Design review of a minibinder against an HNH endonuclease

A tyrosine stood out from a helix of the target, an HNH endonuclease or one domain of it, amid a patch of small residues and long, basic side chains. Facing it was a 92-residue minibinder with three helices. All structures and binding effects described here were predicted, and none was measured.

Target sequence: MGKNWDWSYQKGREKRMELEVDARMHNMPFDPRKIPLHSHCGTMQSHFNKGWQSVRAIDIQLRVDGQQSYKNAREALKKRFGESNGR

Starting binder sequence: MSEEEEEIKEIIELIEELIKFLEEEPDSPLDPESMIKLDEEHARQVKRYIRELEEEGVDSELLRRLTEVGKEYEEALEEFIEAQRRRREEEQ

Predicted starting complex, target first:
């Protein structure tokens, strides 16, 4: 019983992070007031909404910074090893 | 420092960044399956590169370091894959 509500809360945080980080990475606008439908169960949706709303700007910025560093490292490796396949 | 040694050092630093992300982001990024596929390919490429350096007779501290970091990368990736599998089981 409590696991489903905690699960919904964590899904709210995860989806907020997913969508806002993706928008930041693509220079797209993001509206944190538009919360997605997670469940037709009102209690589960309420916990999802709380998780979504609990995400702070610093949380997003840290994930964007980490994602960018990871992406840059992958591209650099691809360039070093991929060139032997290309031309 | 030679061009080869500088390249080895740069690859070590890149792998360390990949390891850091894998260890610090236990909750899935946007597309974990695609991420895993790319990291598996990079891990294979790193192992091949190490083998090529060994065949060329390279015997340096940087090559030993690269070998250690490559193993750490494989271990971090295995732990990440297992963490994703556990999350799927918990959602069932």

That tyrosine, the target's Tyr70, met the binder's Leu18, Phe21, Met35 and Asp39. The binder's first helix ran along the target from Gly66 to Arg80, the following loop passed the target's Arg63, and the second helix covered its Arg74, Leu77 and Phe81. The third helix reached the target's Lys11. A script chose the mutations, all in the binder, and each mutant was compared with the baseline, the best design up to that point.

Glutamate in place of Asp39, with alanine in place of Gln45, rendered the modelled binder less sticky toward the target. Asp39 had hydrogen-bonded to the target's Tyr70, and Gln45 had rested on its Phe81. The mutant had no reliable pose, so neither the longer acid nor the trimmed side chain could be singled out.

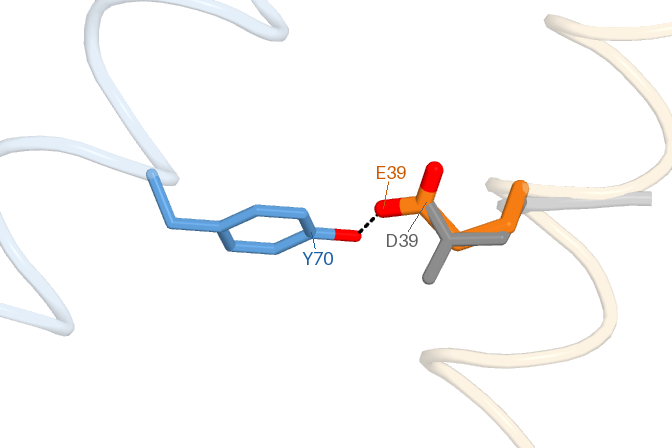
Glutamate in place of Asp39 near the target's Tyr70, with the old side chain gray, the new one orange and target residues blue. The close-ups each come from a single predicted structure, whose polar contacts are dashed; only those that persist from model to model count as bonds in the text.

Tyrosine in place of Leu18 and glutamine in place of Phe21 likely made a looser binder than the baseline. The original pair had covered the target's Gly66, Gln67, Tyr70 and Ala73. The mutant could not be placed with confidence; crowding at position 18 and lost aromatic surface at 21 were both plausible causes.

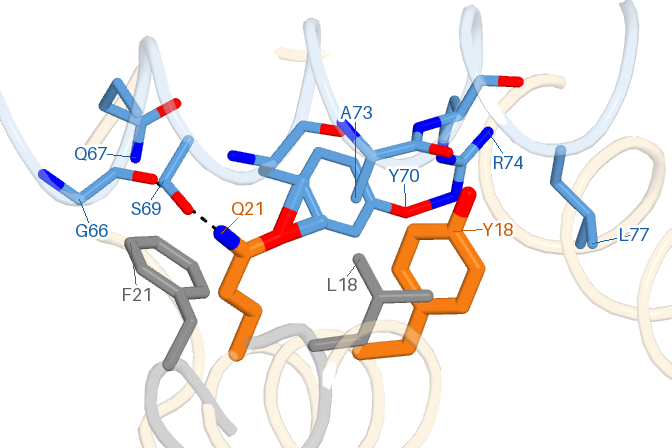
Tyrosine in place of Leu18 and glutamine in place of Phe21, with the target's Gly66, Gln67, Tyr70 and Ala73.

With proline in place of Glu17 and asparagine in place of Leu18, the binder was predicted to bind less favorably than the baseline. Glu17 had only grazed the target's Ser69 and Ala73, whereas Leu18 had packed against Tyr70 and Ala73. The new pose was uncertain, and either a strained helix or a polar group in a greasy spot might have been responsible.

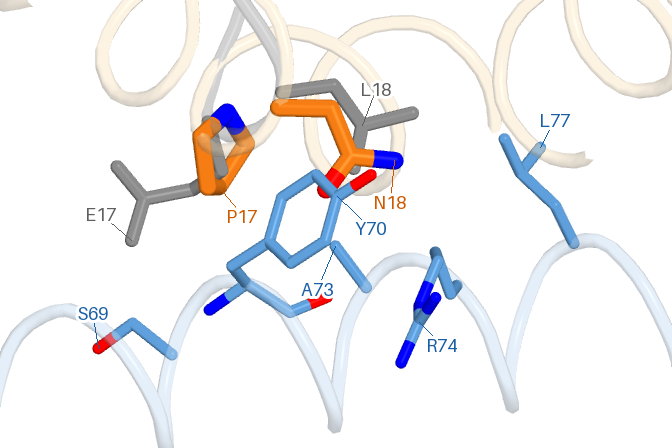
Proline in place of Glu17 and asparagine in place of Leu18, overlaid on the baseline pose by the target's Ser69, Tyr70 and Ala73.

Predicted affinity with lysine in place of Gln45 was essentially unchanged, and the baseline stayed. Lysine lay on the target's Phe81 as glutamine had, suggesting that the carbon stem mattered more than the tip.

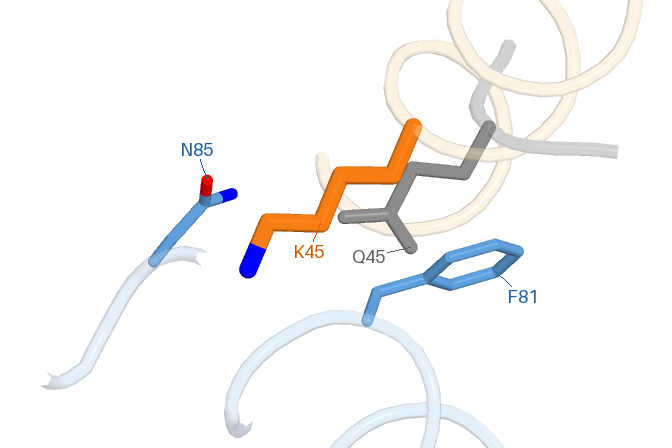
Lysine in place of Gln45, beside the target's Phe81 and Asn85.

Asparagine in place of Asp39 left the modelled binder about as sticky as before and was not kept. The amide preserved the hydrogen bond to the target's Tyr70, which apparently needed no charge. Elsewhere, the binder's Glu25 lost its salt bridge to the target's Arg63 without evident net cost.

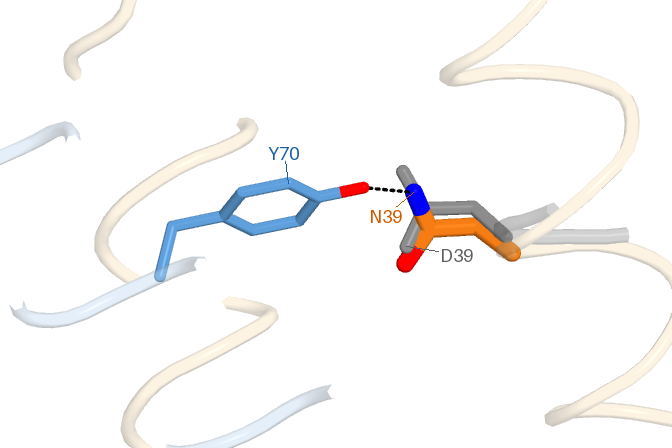
Asparagine in place of Asp39, next to the target's Tyr70.

Lysine in place of Pro29 likely made the binder neither tighter nor looser, and the baseline stood. The loop proline had made no steady contact, and lysine merely brushed the target's Arg63.

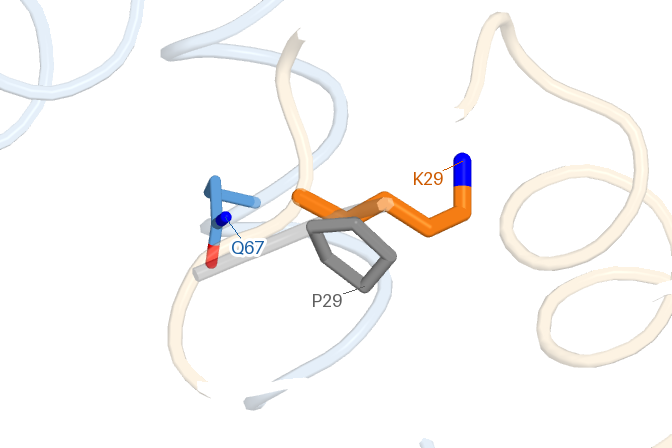
Lysine in place of Pro29, with the target's Gln67.

The mutant with serine in place of Glu17 bound about as favorably as the baseline in the model and was set aside. Both residues skimmed the target's Ser69 and Ala73. Farther off, the binder's Glu10 stopped packing on the target's Arg80, and the binder's Glu91 neared the target's like-charged Glu14.

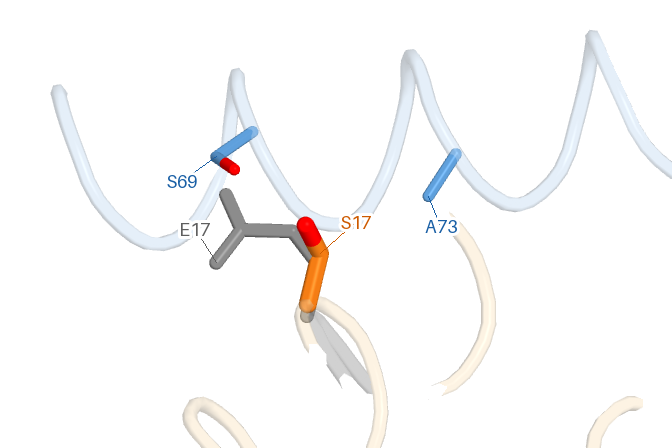
Serine in place of Glu17, opposite the target's Ser69 and Ala73.

With phenylalanine in place of Glu25 and valine in place of Ser28, predicted affinity improved, and this mutant became the baseline. Glu25 had both packed and formed a salt bridge with the target's Arg63, while Ser28 had lacked a steady partner. Both new residues packed on that arginine. Its flat head and carbon stem can accept nonpolar neighbors, which perhaps outweighed the lost charge pair, though the credit could not be divided.

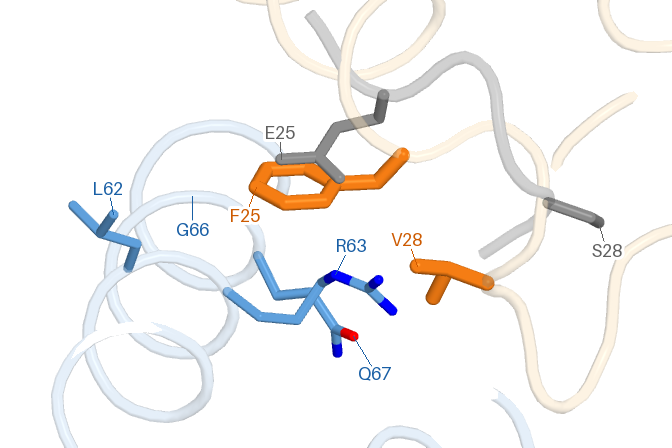
Phenylalanine in place of Glu25 and valine in place of Ser28, with the target's Leu62, Arg63, Gly66 and Gln67.

Tryptophan in place of Leu38 rendered the modelled binder stickier and was carried forward. Leucine had packed on the target's Arg74; the broader indole reached Leu77 too, probably burying more nonpolar surface. The binder's His42 left Arg74, while its Phe21 and Leu30 gained the target's Arg63 and Gln67, respectively.

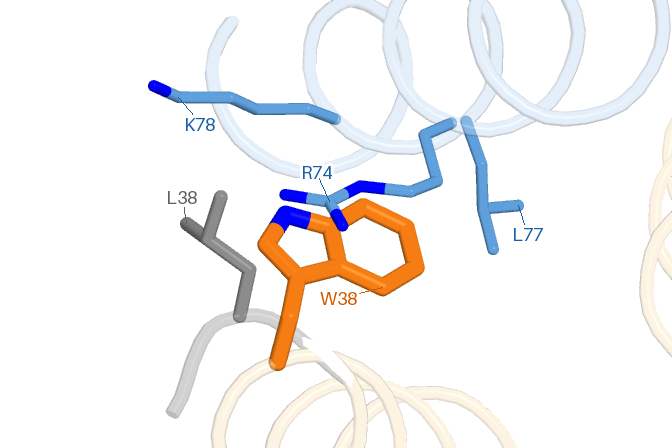
Tryptophan in place of Leu38, with the target's Arg74, Leu77 and Lys78.

Aspartate in place of both Arg87 and Glu90 likely loosened binding relative to the baseline. Arg87 had formed a salt bridge with the target's Glu14, despite lying near its positive Lys11, and Asp87 held no steady contact. Position 90 only grazed the target's Trp7 either way, making the lost bridge the likelier, though unproven, cause.

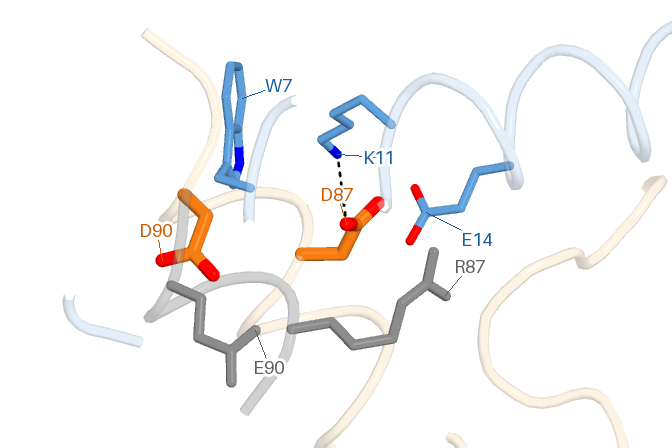
Aspartate in place of Arg87 and Glu90, with the target's Trp7, Lys11 and Glu14.

With valine in place of Phe21 and glutamine in place of Trp38, computed binding was less favorable than the baseline's. Valine retained the target's Gly66 and Tyr70 but missed Arg63 and Gln67. Glutamine packed on and hydrogen-bonded to the target's Arg74 but gave up Leu77. New polar links, from the binder's Glu17 and Asp27 to the target's Ser69 and Arg63, seemingly could not replace the aromatic coverage.

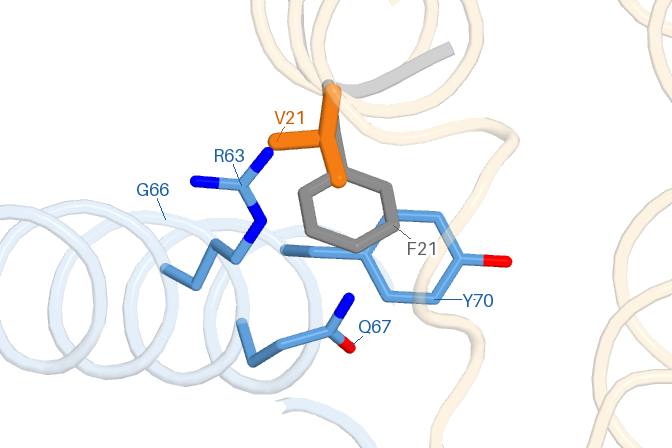
Valine in place of Phe21, with the target's Arg63, Gly66, Gln67 and Tyr70.

With leucine in place of Glu7 and tryptophan in place of Leu18, predicted affinity was sharply reduced. Glu7 had formed a salt bridge with the target's Arg80, and Leu18 had nestled among its Tyr70, Ala73 and Arg74. No dependable pose emerged. Every replacement of Leu18 had fared poorly, hinting at a snug nonpolar fit, but each came with a second mutation.

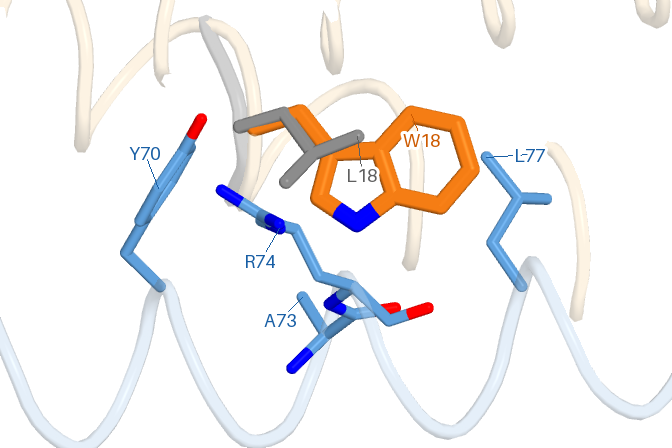
Tryptophan in place of Leu18, overlaid on the baseline pose among the target's Tyr70, Ala73, Arg74 and Leu77.

Tyrosine in place of Phe21, with alanine in place of Glu91, rendered the binder less sticky in the model. Tyrosine kept the target's Gly66, Gln67 and Tyr70 and added a hydrogen bond to Gln67, but no longer packed on Arg63. Alanine forfeited the salt bridge to the target's Lys11. Either loss could have mattered.

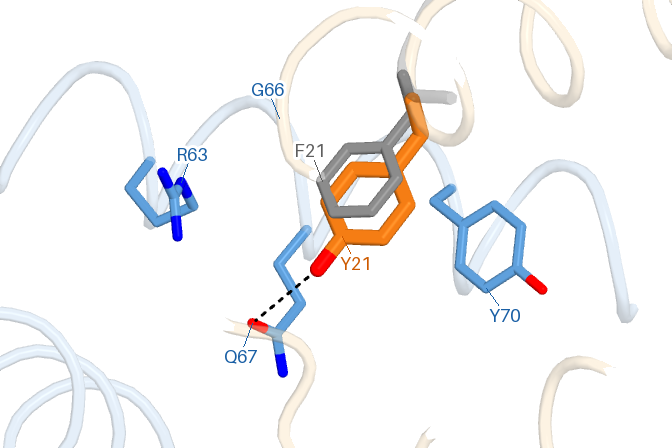
Tyrosine in place of Phe21, with the target's Arg63, Gly66, Gln67 and Tyr70.

Proline in place of Glu17, this time alone, likely made the binder neither tighter nor looser, and the baseline remained. Proline packed on the target's Ala73, which glutamate had only skimmed, while the binder's Leu14 lost that contact. This tolerance pointed toward Asn18 as the trouble in the earlier pairing, although the baseline had since changed.

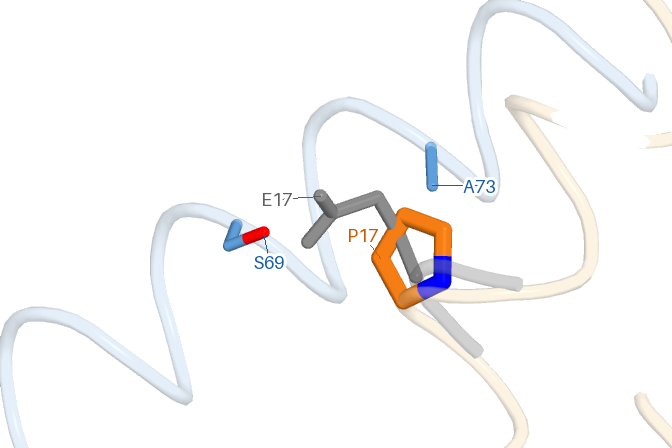
Proline in place of Glu17, facing the target's Ser69 and Ala73.

The mutant with glutamine in place of Glu10 and isoleucine in place of Val46 was computed to bind less favorably than the baseline. A salt bridge and packing with the target's Arg80 gave way to a hydrogen bond, and isoleucine, though larger than valine, scarcely met the target's Phe81. Both changes plausibly loosened this end of the interface.

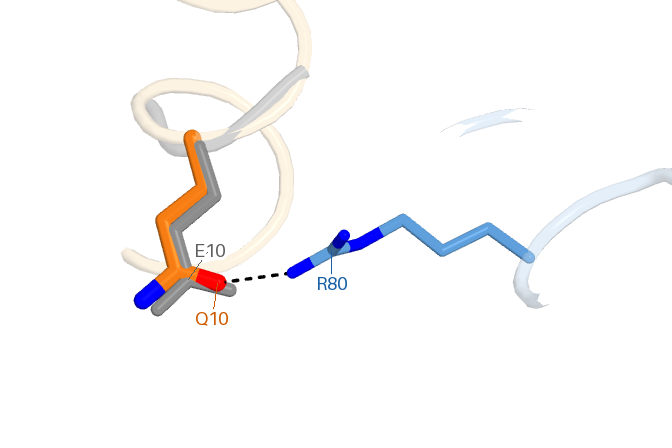
Glutamine in place of Glu10, beside the target's Arg80.

With phenylalanine in place of Leu14 and asparagine in place of Asp27, predicted affinity was reduced. Leucine had spanned the target's Ala73, Ala76 and Leu77, but the ring packed only on Ala76. Position 27 stayed marginal to the target's Glu14. The binder's Glu10 and Asp39 also lost packing on the target's Arg80 and Tyr70, suggesting that the rigid ring had unsettled the fit.

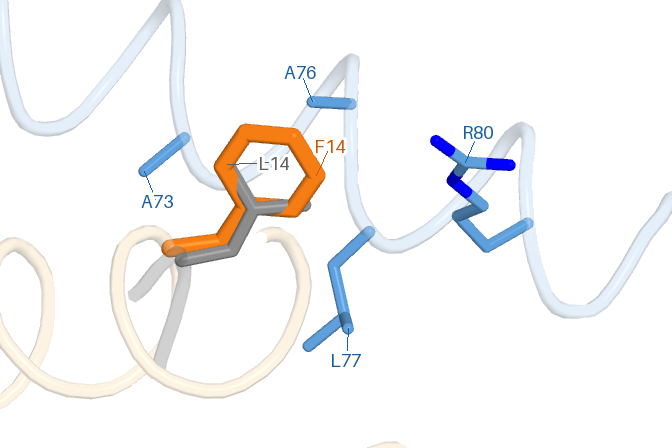
Phenylalanine in place of Leu14, with the target's Ala73, Ala76, Leu77 and Arg80.

Proline in place of Glu17, together with phenylalanine in place of Leu30, rendered the modelled binder stickier, and both entered the baseline. Leu30 had touched the target's Glu18 and Gln67; phenylalanine left Glu18 and lay against Gln67, Tyr70 and Lys71. Proline packed on the target's Ser69 and Ala73, and the binder's Val28 reached the target's Glu14. Since proline alone had been neutral, the added ring beside Tyr70 probably supplied the gain, perhaps with proline's help.

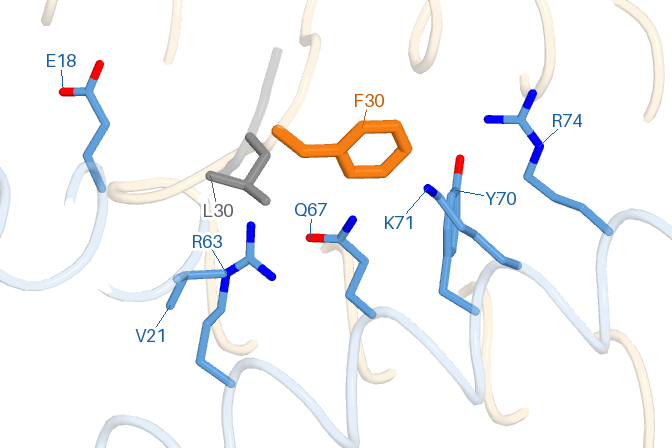
Phenylalanine in place of Leu30, with the target's Glu18, Gln67, Tyr70 and Lys71.

Isoleucine in place of Glu41 likely left binding neither tighter nor looser and was not adopted. Glutamate had had no steady partner, and isoleucine just brushed the target's Asn85. Other shifts apparently balanced: the binder's Trp38 traded the target's Leu77 for Lys78, and the binder's Ser34 and His42 gained the target's Arg74 as Leu18 lost it.

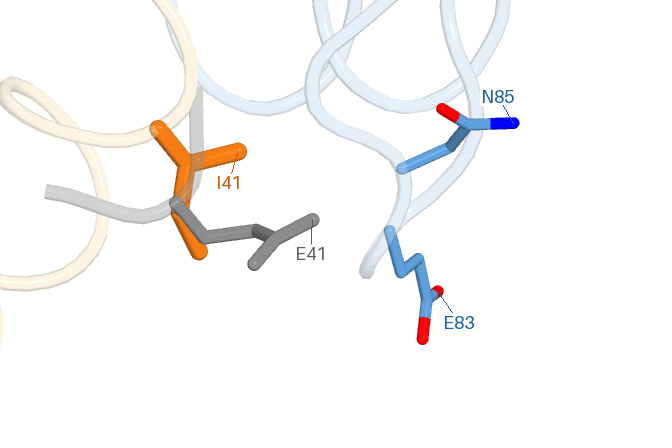
Isoleucine in place of Glu41, near the target's Glu83 and Asn85.

With tyrosine in place of Pro17 and phenylalanine in place of Val46, the mutant was predicted to bind far less favorably than the baseline. The compact originals had sat against the target's Ser69 and Ala73, and its Phe81, respectively. Either ring might have crowded the interface, but without a trustworthy pose the cause remained open.

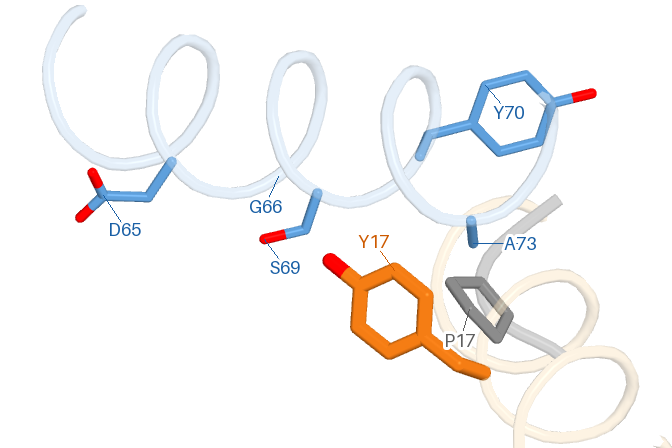
Tyrosine in place of Pro17, with the target's Gly66, Ser69, Tyr70 and Ala73.

The best design overall therefore carried Pro17, Phe25, Val28, Phe30 and Trp38. It was predicted to bind far better than the start, with a confidently modelled interface.

Final binder sequence: MSEEEEEIKEIIELIEPLIKFLEEFPDVPFDPESMIKWDEEHARQVKRYIRELEEEGVDSELLRRLTEVGKEYEEALEEFIEAQRRRREEEQ

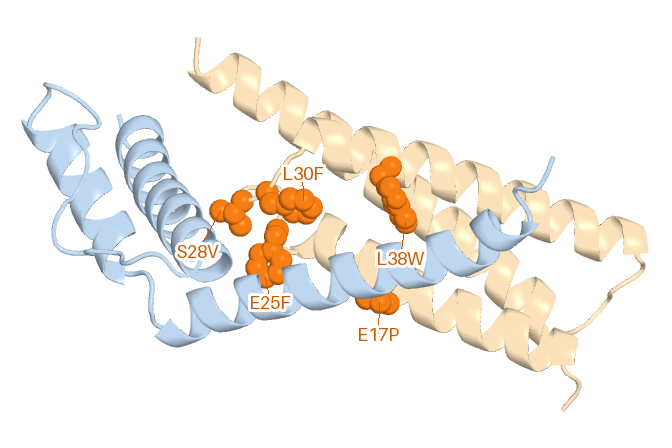
The final complex, with the target pale blue, the binder pale orange and the side chains that differ from the start as orange spheres.

The predictions favored broad nonpolar cover around the target's Tyr70 and along its arginines. In the binder, that meant phenylalanine at 21 over the target's Gly66 and Gln67, phenylalanine at 30 against Tyr70 and Lys71, and tryptophan at 38 across Arg74 and Leu77. Phenylalanine at 25 with valine at 28 suited the target's Arg63, and in the final model the valine met that arginine through a backbone hydrogen bond while packing on the target's Glu14 and Met17.

Where the helices lay close, the predictions favored modest side chains: leucine at binder positions 14 and 18 by the target's Ala73, Ala76 and Leu77, and valine at 46 on its Phe81. Aspartate or asparagine served at binder position 39 for the hydrogen bond to Tyr70. At the edges, they favored keeping the binder's Glu10, Arg87 and Glu91 opposite the target's Arg80, Glu14 and Lys11. Binder positions 17, 29, 41 and 45 tolerated the single mutations tried.

The changes to avoid were added bulk at binder positions 14, 18 and 46, a large ring at 17, replacement of Phe21, and loss of those edge salt bridges. These warnings all rested on paired mutations, so they were less certain for any one position than the predicted gain from tryptophan at 38.